# Reading a helical binder one substitution at a time

The target is a bacterial DUF86 domain-containing protein, and the sequence used here may be one domain of a longer chain. The binder is a 67-residue minibinder with three helices. Both sequences matter for what follows, since every residue is numbered along its own chain.

Target sequence: MTQHDDRVRIRHALDAARKILASTKSWSRKDLDLEQLPTLGLIRLLEVIGEAAAQVSVETQAAHPDVPWRKMTGLRHRLIHGYFNVNLDIVWDTIQEDLPPLIRSLDQALRTLGTD

Starting binder sequence: SIARAIKKMKELLKVSLKAKSEGKSKKETIVITYAQYLKSADDDDDDEEDEMVLSFLKELFAYLKSQ

Computed backbone of the complex, before any changes:
Amino acid sequence: MTQHDDRVRIRHALDAARKILASTKSWSRKDLDLEQLPTLGLIRLLEVIGEAAAQVSVETQAAHPDVPWRKMTGLRHRLIHGYFNVNLDIVWDTIQEDLPPLIRSLDQALRTLGTD
Amino acid sequence: SIARAIKKMKELLKVSLKAKSEGKSKKETIVITYAQYLKSADDDDDDEEDEMVLSFLKELFAYLKSQ
């Protein structure tokens, strides 16, 4: 049961990461603004990445240690400091520095899980 | 810190050797060891510390698979 669910969770994280990058392709740090719905949507998609990773079985995580599972599951805690306090510098850095290698590692993991 | 990373690496090695001595399979040993890595997570771990531990873990897994 867990392998089918693991592939779905990896796909969810991959799709969320790709959507974030596509949406911010032409952006700079200044475009992040908590009063704007697009920025709130990006933050939610980052949370989706962490939630999906947390539901991947330990067996699958151990089989694909190149994927930064702990970093993904800790994403919310790094981004949100306090009830109304989101660190947009960290959000921007996560999008620019962490998502591209994450996408590559998730895509590789999905390819190896996508067979028999 | 480096000292904390080394302590975590030593514990991961210890857990893997114990599992092997108990007759666990390579796959079981890898899963048990990775579970210990996840369990040792600290909210205050910095990225450099975790990268060191994870790099060691990947080398350990490659060694276990090669046996």
């Amino acid at each position: 049961m867990t392998q089918h669910d693991d592939r779905v969770r990896i796909r969810h994280a991959l799709d969320a990461a790709r959507k974030i990058l596509a949406s911010t392709k032409s952006w700079s740090r200044k475009d992040l603004d908590l009063e704007q719905l697009p920025t709130l949507g990006l933050i939610r998609l980052l949370e989706v990445i962490g939630e999906a990773a947390a539901q991947v079985s330990v067996e699958t995580q151990a089989a694909h240690p190149d994927v930064p599972w702990r970093k993904m599951t800790g994403l919310r805690h790094r981004l949100i400091h306090g009830y109304f306090n989101v660190n947009l510098d960290i959000v921007w850095d996560t999008i620019q520095e962490d998502l591209p290698p994450l996408i590559r590692s998730l895509d590789q993991a999905l390819r190896t899980l996508g067979t028999d | 810190s480096i000292a904390r990373a080394i302590k975590k690496m030593k514990e991961l090695l210890k857990v893997s050797l114990k599992a092997k001595s108990e007759g666990k399979s390579k796959k079981e040993t890898i899963v048990i060891t990775y579970a210990q890595y996840l369990k040792s997570a600290d909210d205050d771990d910095d990225d450099e510390e975790d990268e060191m531990v994870l790099s060691f873990l990947k080398e350990l897994f490659a060694y276990l698979k090669s046996q």

The starting design sits on a patch of the target made of two kinds of surface. One is fairly greasy: V58, A62 and W69 on helices, plus the loop residues P65, V67 and P68. The other is positively charged, with R70, K71 and R78 close together. Q61 and the acidic residues E59 and D66 add some polar character.

The binder's second helix lies at the center of the contact. Its Y34 rests against target Q61, A62 and W69, its Y37 against R70, and its L38 against V58 and R70, while V31 touches E59. In the acidic stretch that follows, binder D45 and D50 form salt bridges with R70, and D47 forms one with K71. On the third helix, K58 lies along P65 and D66 and pairs with the D66 charge. One feature looks awkward: binder K8, on the first helix, sits near R70, positive beside positive.

Everything below, the structures as well as the binding outcomes, comes from computation and not from an experiment. Each candidate is compared with the working design, meaning the best one so far.

## D42V + K58I

The candidate carrying D42V and K58I is predicted to bind better than the starting design, so it becomes the working design. Position 42 is in the loop after helix 2, where the aspartate made only slight contact with target R70; the valine makes no steady contact. On helix 3, K58 gives up its salt bridge with D66, and I58 keeps only the contact with P65. Elsewhere, the backbone of A41 gains a hydrogen bond to R70, while D45 and D47 lose their salt bridges. A greasy isoleucine plausibly suits a proline, but the two substitutions arrive together and neither can take the credit.

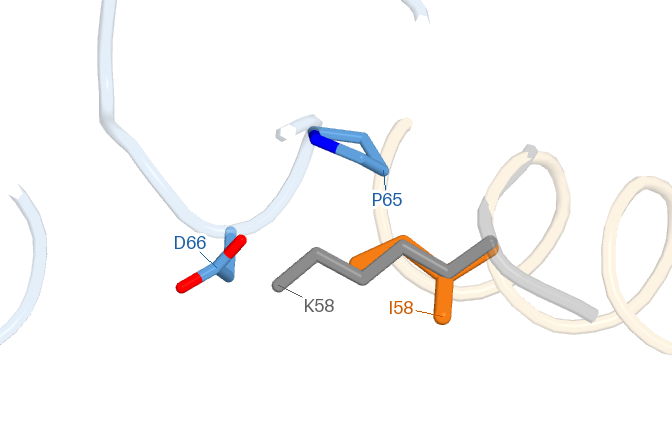
K58I on the binder beside target residues P65 and D66, with the old side chain in gray, the new one in orange and the target in blue. Each close-up shows one of several predicted models, with close polar atoms joined by dashes; the text goes by what most predictions agree on, which may be fewer bonds.

## Y34F + Y37H

With Y34F and Y37H together, the candidate is predicted to bind far worse, and the working design stays as it was. Both positions are on helix 2, where Y34 lies against target Q61 and A62 and Y37 against R70. Phenylalanine keeps the ring of Y34 but drops its hydroxyl; histidine replaces Y37 with a smaller ring. The model finds no placement reliable enough to read new contacts from. Losing tyrosine's polar hydroxyl at both positions may matter, but the pair doesn't show which change does the harm.

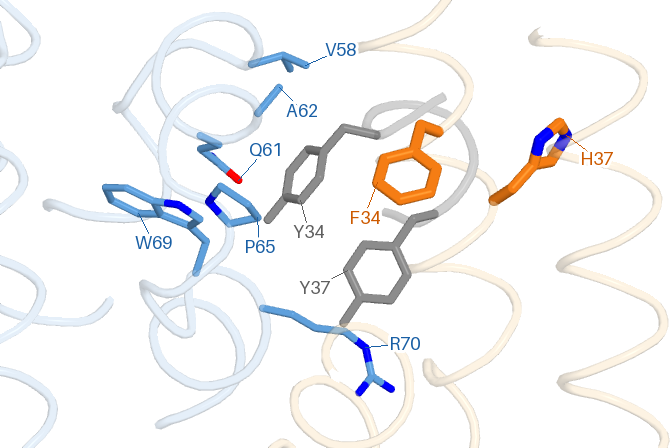
Y34F and Y37H, laid onto the earlier design's pose, near target residues V58, Q61, A62, P65, W69 and R70.

## L54R

L54R gives a candidate predicted to bind far better, and it becomes the new working design. Position 54 is on helix 3, facing the target's proline-rich loop. The leucine only grazed P65. The arginine side chain hydrogen-bonds to the backbone of P65 and D66 and also lies against P68. The rest of the interface tightens too: Y34 now touches P65 and W69, and the backbone of Y37 hydrogen-bonds to R70. Arginine can form hydrogen bonds that leucine's purely greasy side chain can't, which may account for part of the gain.

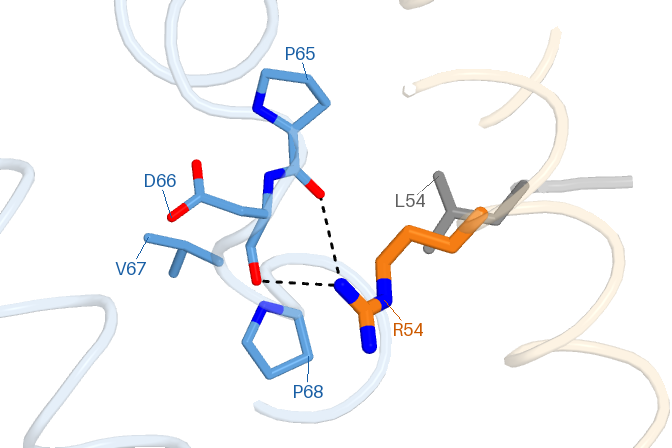
L54R on the binder beside target residues P65, D66, V67 and P68.

## V42D

V42D, which restores the original aspartate at this loop position, leaves predicted affinity about the same, so the working design is kept. In that design V42 does touch target R70, whereas D42 scarcely reaches it. The wider contacts trade places: D45 regains a salt bridge with R70, while the backbones of Y37 and S40 and the side chain of S40 all lose hydrogen bonds to that same arginine. A likely reading is that the regained charge pairing roughly offsets the lost hydrogen bonds.

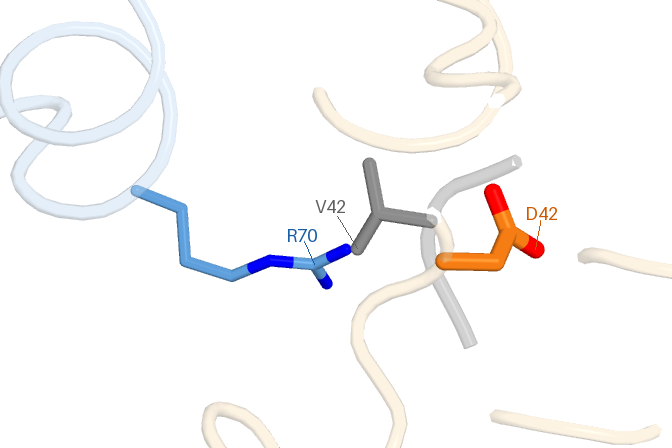
V42D on the binder beside target residue R70.

## R54K

R54K yields a candidate predicted to bind far worse, and R54 stays in the working design. The arginine's side chain bonds to the backbone of target P65 and D66 and rests on P68. Lysine has the same positive charge, yet the model gives no dependable pose for it, so there are no new contacts to compare. The inference is narrow: positive charge alone isn't enough at this position.

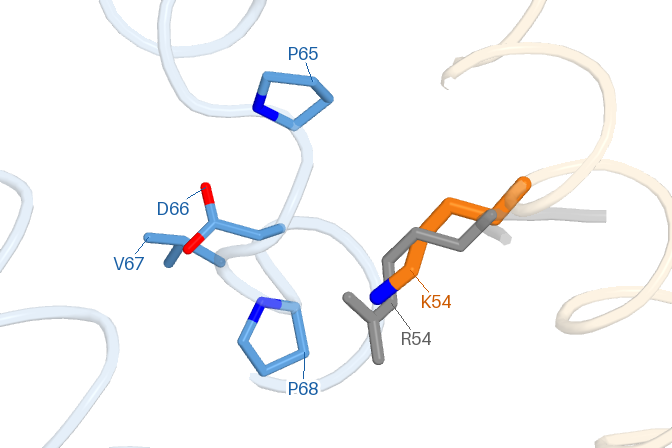
R54K on the binder beside target residues P65, D66, V67 and P68.

## E51Q + R54K

Combining E51Q with R54K again gives a candidate predicted to bind far worse, and the working design doesn't change. E51, also on helix 3, has no steady contact with the target, and glutamine removes its negative charge. R54 is the residue that bonds to the P65 and D66 backbone. Again the predicted pose can't be trusted. Since R54K alone already has an outcome of this size, it may be enough to explain the result; what E51Q adds remains unknown.

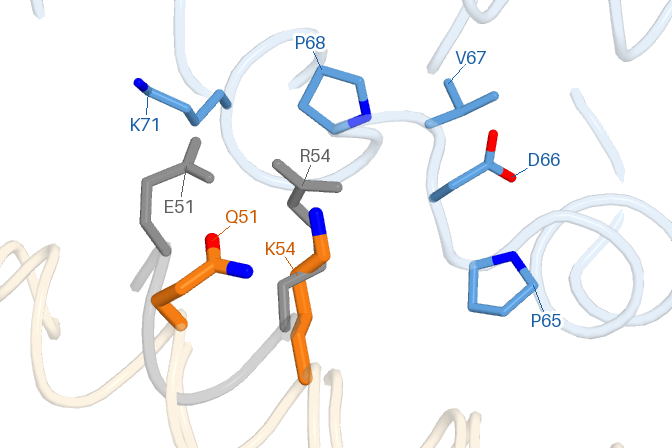
R54K and E51Q on the binder near target residues P65, D66, V67, P68 and K71.

## I58K

I58K, which brings back the original lysine on helix 3, is predicted to bind far worse, so I58 is retained. The isoleucine lies against target P65 and D66; the lysine hardly meets either. It doesn't recover the salt bridge with D66 seen in the starting design. Nearby, R54 loses its hydrogen bond to the P65 backbone and F61 loses its contact with P65. Isoleucine's greasy bulk probably suits the proline better than a charged, flexible chain does. This test isolates position 58, though in a design that now also carries R54.

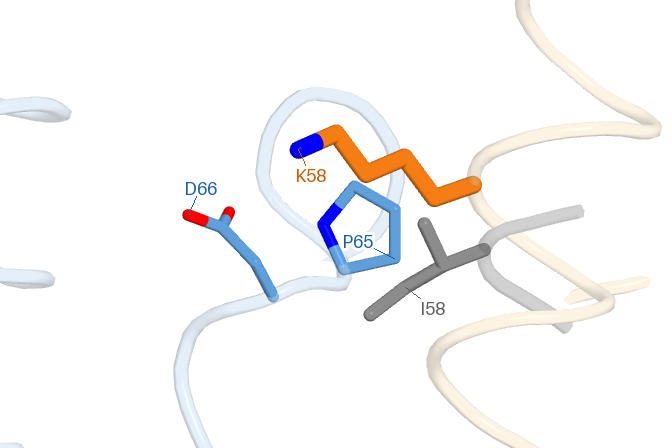
I58K on the binder beside target residues P65 and D66.

## Y34I

For Y34I, predicted affinity is far lower, and the tyrosine stays. In the working design Y34 reaches four target residues from helix 2: Q61, A62, P65 and W69. Isoleucine is greasy too, but smaller and without a ring or a hydroxyl. The model doesn't commit to a binding pose for this candidate. A sensible inference is that greasiness alone can't replace a large aromatic side chain that also has a polar end.

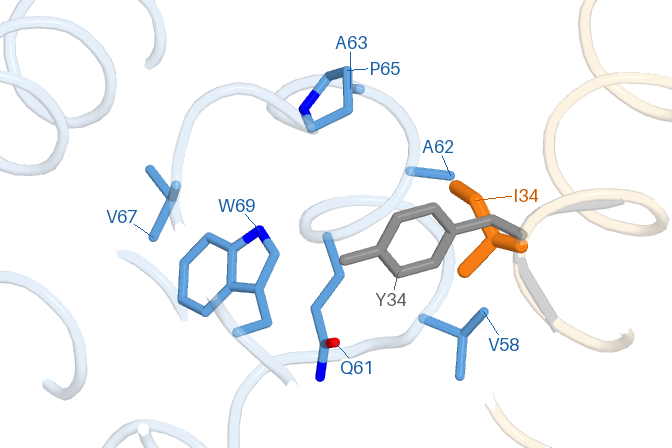
Y34I, laid onto the earlier design's pose, near target residues V58, Q61, A62, A63, P65, V67 and W69.

## D50E

D50E is predicted to bind worse, a plain loss and not a collapse, and D50 remains in the working design. The aspartate, on helix 3, makes only marginal contact with target R70. Glutamate has the same charge on a longer side chain, and it does form a salt bridge with R70. At the same time, Y34 loses its contact with W69. The extra length may disturb the fit elsewhere, so that one gained charge pair doesn't repay the cost.

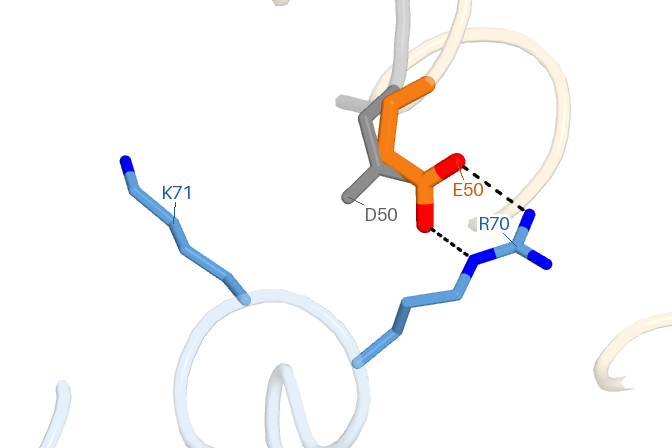
D50E on the binder near target residues R70 and K71.

## R54T

R54T leaves predicted affinity about the same, and the working design keeps its arginine. Threonine is much shorter: it loses the hydrogen bonds to the P65 and D66 backbone and the contact with P68, and only brushes P65. The contacts alone would suggest a loss, so they don't explain this result. It also means those hydrogen bonds can't be the whole story behind arginine's advantage over leucine.

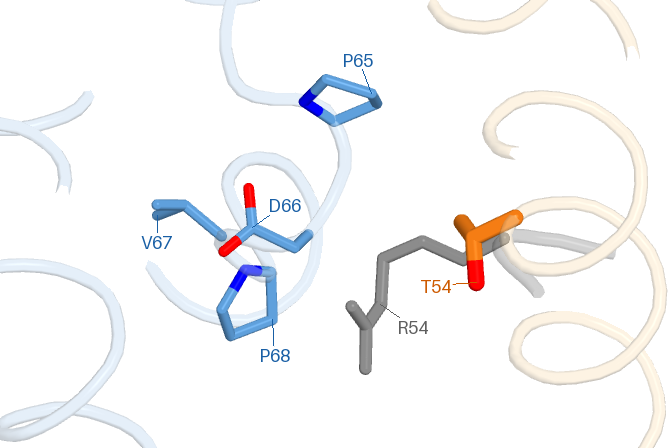
R54T on the binder beside target residues P65, D66, V67 and P68.

## Y34R + R54Y

Y34R and R54Y together give a candidate predicted to bind far worse; neither is carried forward. The pair puts a positive charge on helix 2, where Y34 meets Q61, A62, P65 and W69, and an aromatic ring on helix 3, where R54 meets the proline-rich loop. No credible pose emerges. A charged side chain is probably a poor match for the greasy surroundings of position 34, but the effect of R54Y can't be separated out.

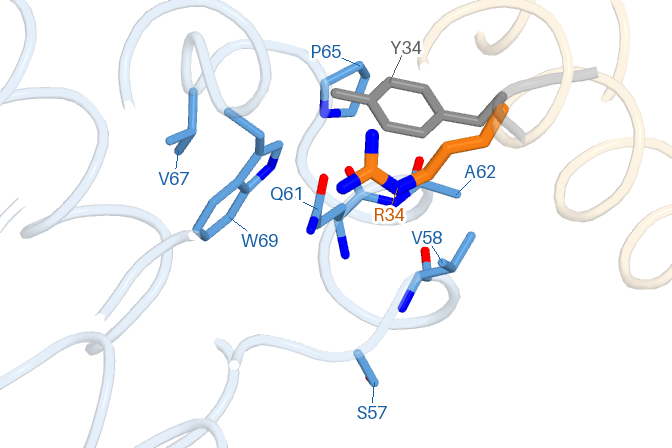
Y34R, laid onto the earlier design's pose, near target residues S57, V58, Q61, A62, P65, V67 and W69.

## A35I

A35I is predicted to bind far worse, so the small alanine stays on helix 2. A35 has only a glancing contact with target V58, and I35 packs against it properly. F61 also gains a contact with A62. Yet the neighboring Y34 loses both P65 and W69. The likely reason is size: the bulkier side chain gains a little greasy contact while upsetting the tyrosine beside it.

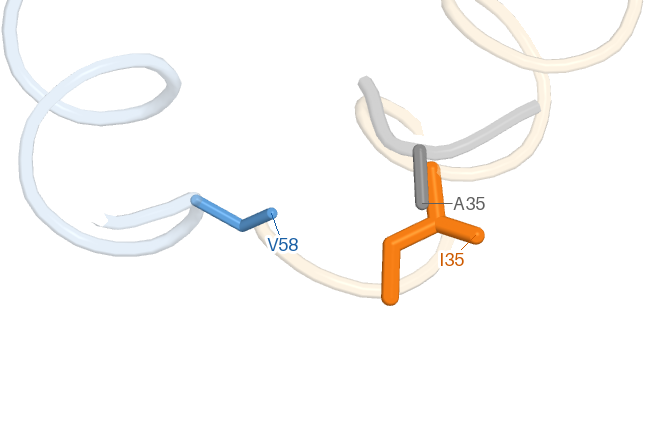
A35I on the binder beside target residue V58.

## F61M

With F61M, the candidate is predicted to bind far worse, and F61 is kept. This helix 3 phenylalanine rests on target P65. Methionine is also greasy, but it is flexible and has no ring, and the model can't place the resulting binder with any certainty. A flat, rigid aromatic side chain may be what the proline favors here.

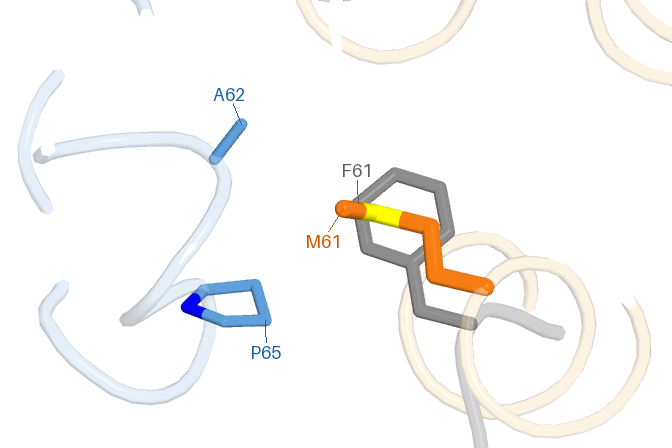
F61M on the binder near target residues A62 and P65.

## Y34V

Y34V is likewise predicted to bind far worse, leaving the working design untouched. Valine is smaller still than isoleucine, and it has neither the ring nor the hydroxyl with which Y34 meets Q61, A62, P65 and W69. The pose is again too uncertain to interpret. The result fits the idea that this position needs an aromatic side chain's reach.

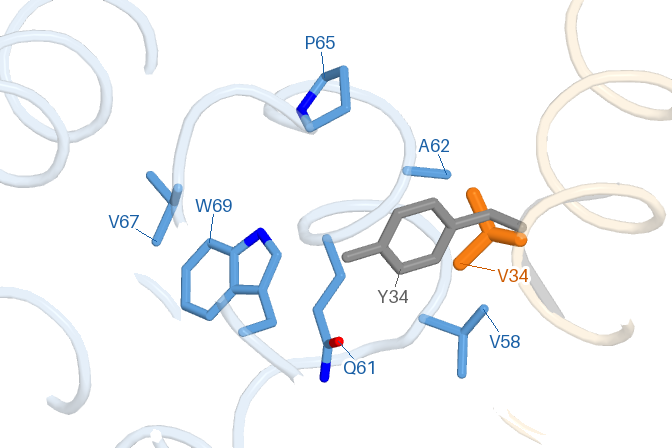
Y34V, laid onto the earlier design's pose, near target residues V58, Q61, A62, P65, V67 and W69.

## Y37V + K65R

The combination of Y37V and K65R is predicted to bind far worse, and both original residues remain. Y37 lies against target R70 with its side chain and hydrogen-bonds to it through its backbone. K65, near the end of helix 3, just meets A63, and arginine there keeps the positive charge. No pose is firm enough to compare. Valine's loss of the aromatic ring beside R70 is the more obvious suspect, but the pairing leaves that unproven.

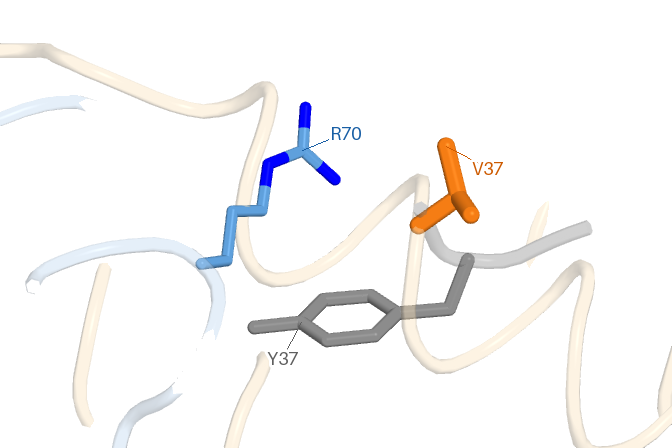
Y37V, laid onto the earlier design's pose, beside target residue R70.

## V42R

V42R is predicted to bind worse, and V42 stays for now. The valine touches target R70, while the arginine barely does. A41 packs against R70 and D45 regains its salt bridge, but the hydrogen bonds from Y37 and S40 to R70 disappear. V42D showed much the same exchange without a loss in predicted affinity. The difference plausibly lies in charge: an arginine here faces another arginine.

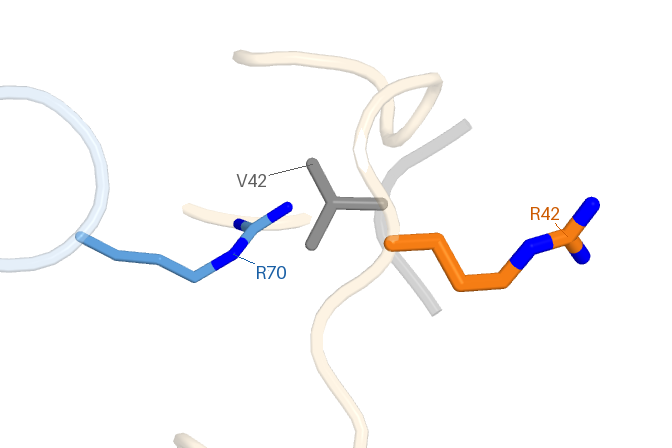
V42R on the binder beside target residue R70.

## Y37E + A41W

Y37E with A41W gives a candidate predicted to bind far worse, and it is set aside. Glutamate could in principle pair with target R70, but it gives up the tyrosine's ring. Tryptophan puts great bulk at a loop position whose backbone hydrogen-bonds to the same arginine. The model offers no trustworthy arrangement, so either change, or both, could be responsible.

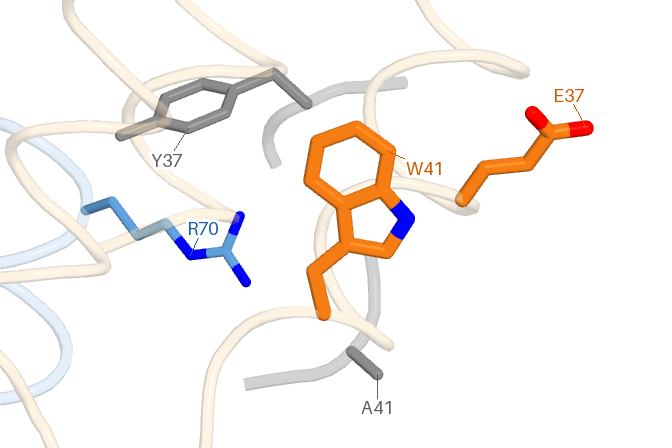
A41W and Y37E, laid onto the earlier design's pose, beside target residue R70.

## V42Y

V42Y is predicted to bind better, and it becomes the working design. The valine touched only target R70; the tyrosine reaches both R70 and R78. A broad aromatic side chain can lie comfortably against arginines without adding a competing positive charge, which probably explains why it suits this loop position better than valine or arginine.

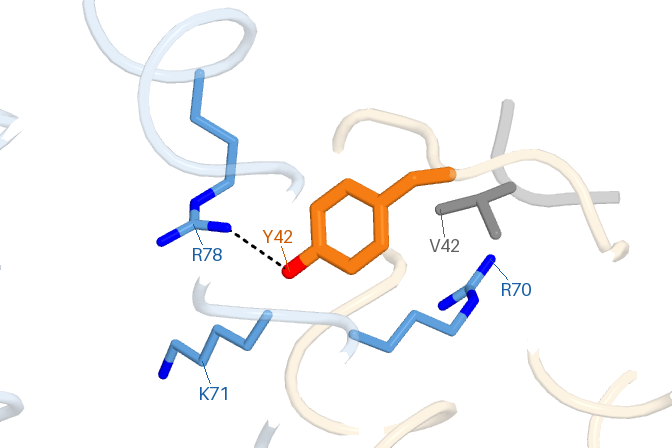
V42Y on the binder near target residues R70, K71 and R78.

## Y34K

Y34K is predicted to bind far worse, so Y34 stays. Lysine is long, but it has no ring and brings a positive charge to a spot where the tyrosine meets Q61, A62, P65 and W69. The model can't settle on a pose. As with the other single substitutions here, the likely problem is the loss of the aromatic side chain.

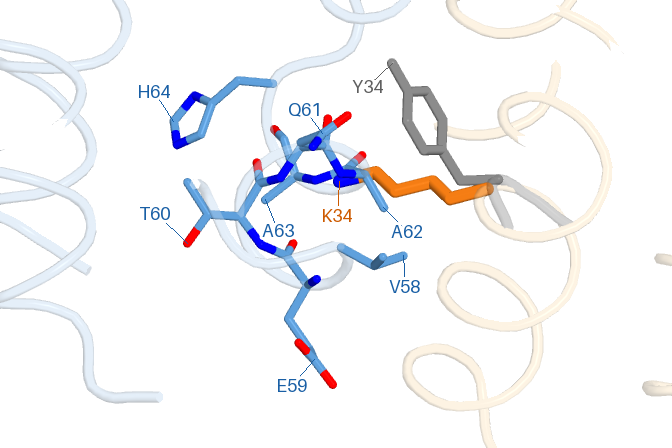
Y34K, laid onto the earlier design's pose, near target residues V58, E59, T60, Q61, A62, A63 and H64.

## The final design

The best candidate overall is the one that V42Y produced. It differs from the start by D42Y, L54R and K58I, and is predicted to bind far better.

Final binder sequence: SIARAIKKMKELLKVSLKAKSEGKSKKETIVITYAQYLKSAYDDDDDEEDEMVRSFLIELFAYLKSQ

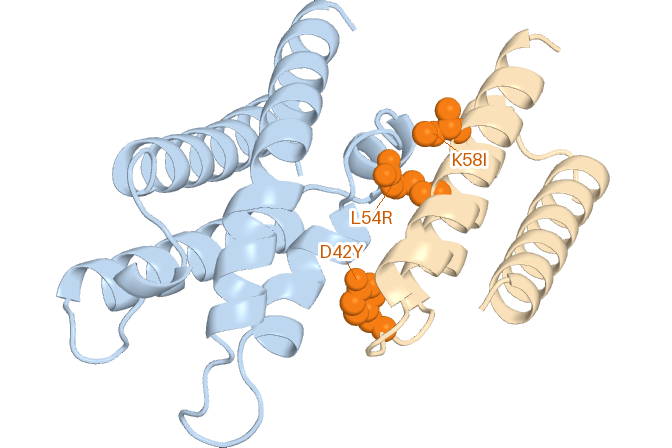
The whole final complex, with the target in pale blue, the binder in pale orange and the side chains that differ from the start as orange spheres.

## What this target wants from a binder

The predictions favor a binder that meets the target's greasy surface with aromatic and greasy side chains, and its arginines with rings, hydrogen bonds and negative charge. Position 34 is the clearest case. Tyrosine spans Q61, A62, P65 and W69, and isoleucine, valine and lysine each fail there on their own. Phenylalanine and arginine were seen only alongside other changes, so the value of the hydroxyl is still open.

Around P65, the predictions favor phenylalanine at 61 over methionine, and isoleucine at 58 over lysine. At 54, arginine is far better than leucine or lysine, yet threonine does about as well, so the arginine's hydrogen bonds are useful to see but not proven essential. At 35, a small alanine is favored, since isoleucine comes at the expense of its tyrosine neighbor.

Near R70 and R78, tyrosine is the favored residue at 42, aspartate and valine are about equal, and arginine is worse. In the final model, D47 and D50 pair with K71 and R70, though D50E warns that a new salt bridge doesn't guarantee a gain. Y37 also looks valuable beside R70, but it was only ever changed together with another residue. What to avoid, then, is added positive charge facing these arginines, extra bulk beside Y34, and trust in any single new contact as proof of a better interface.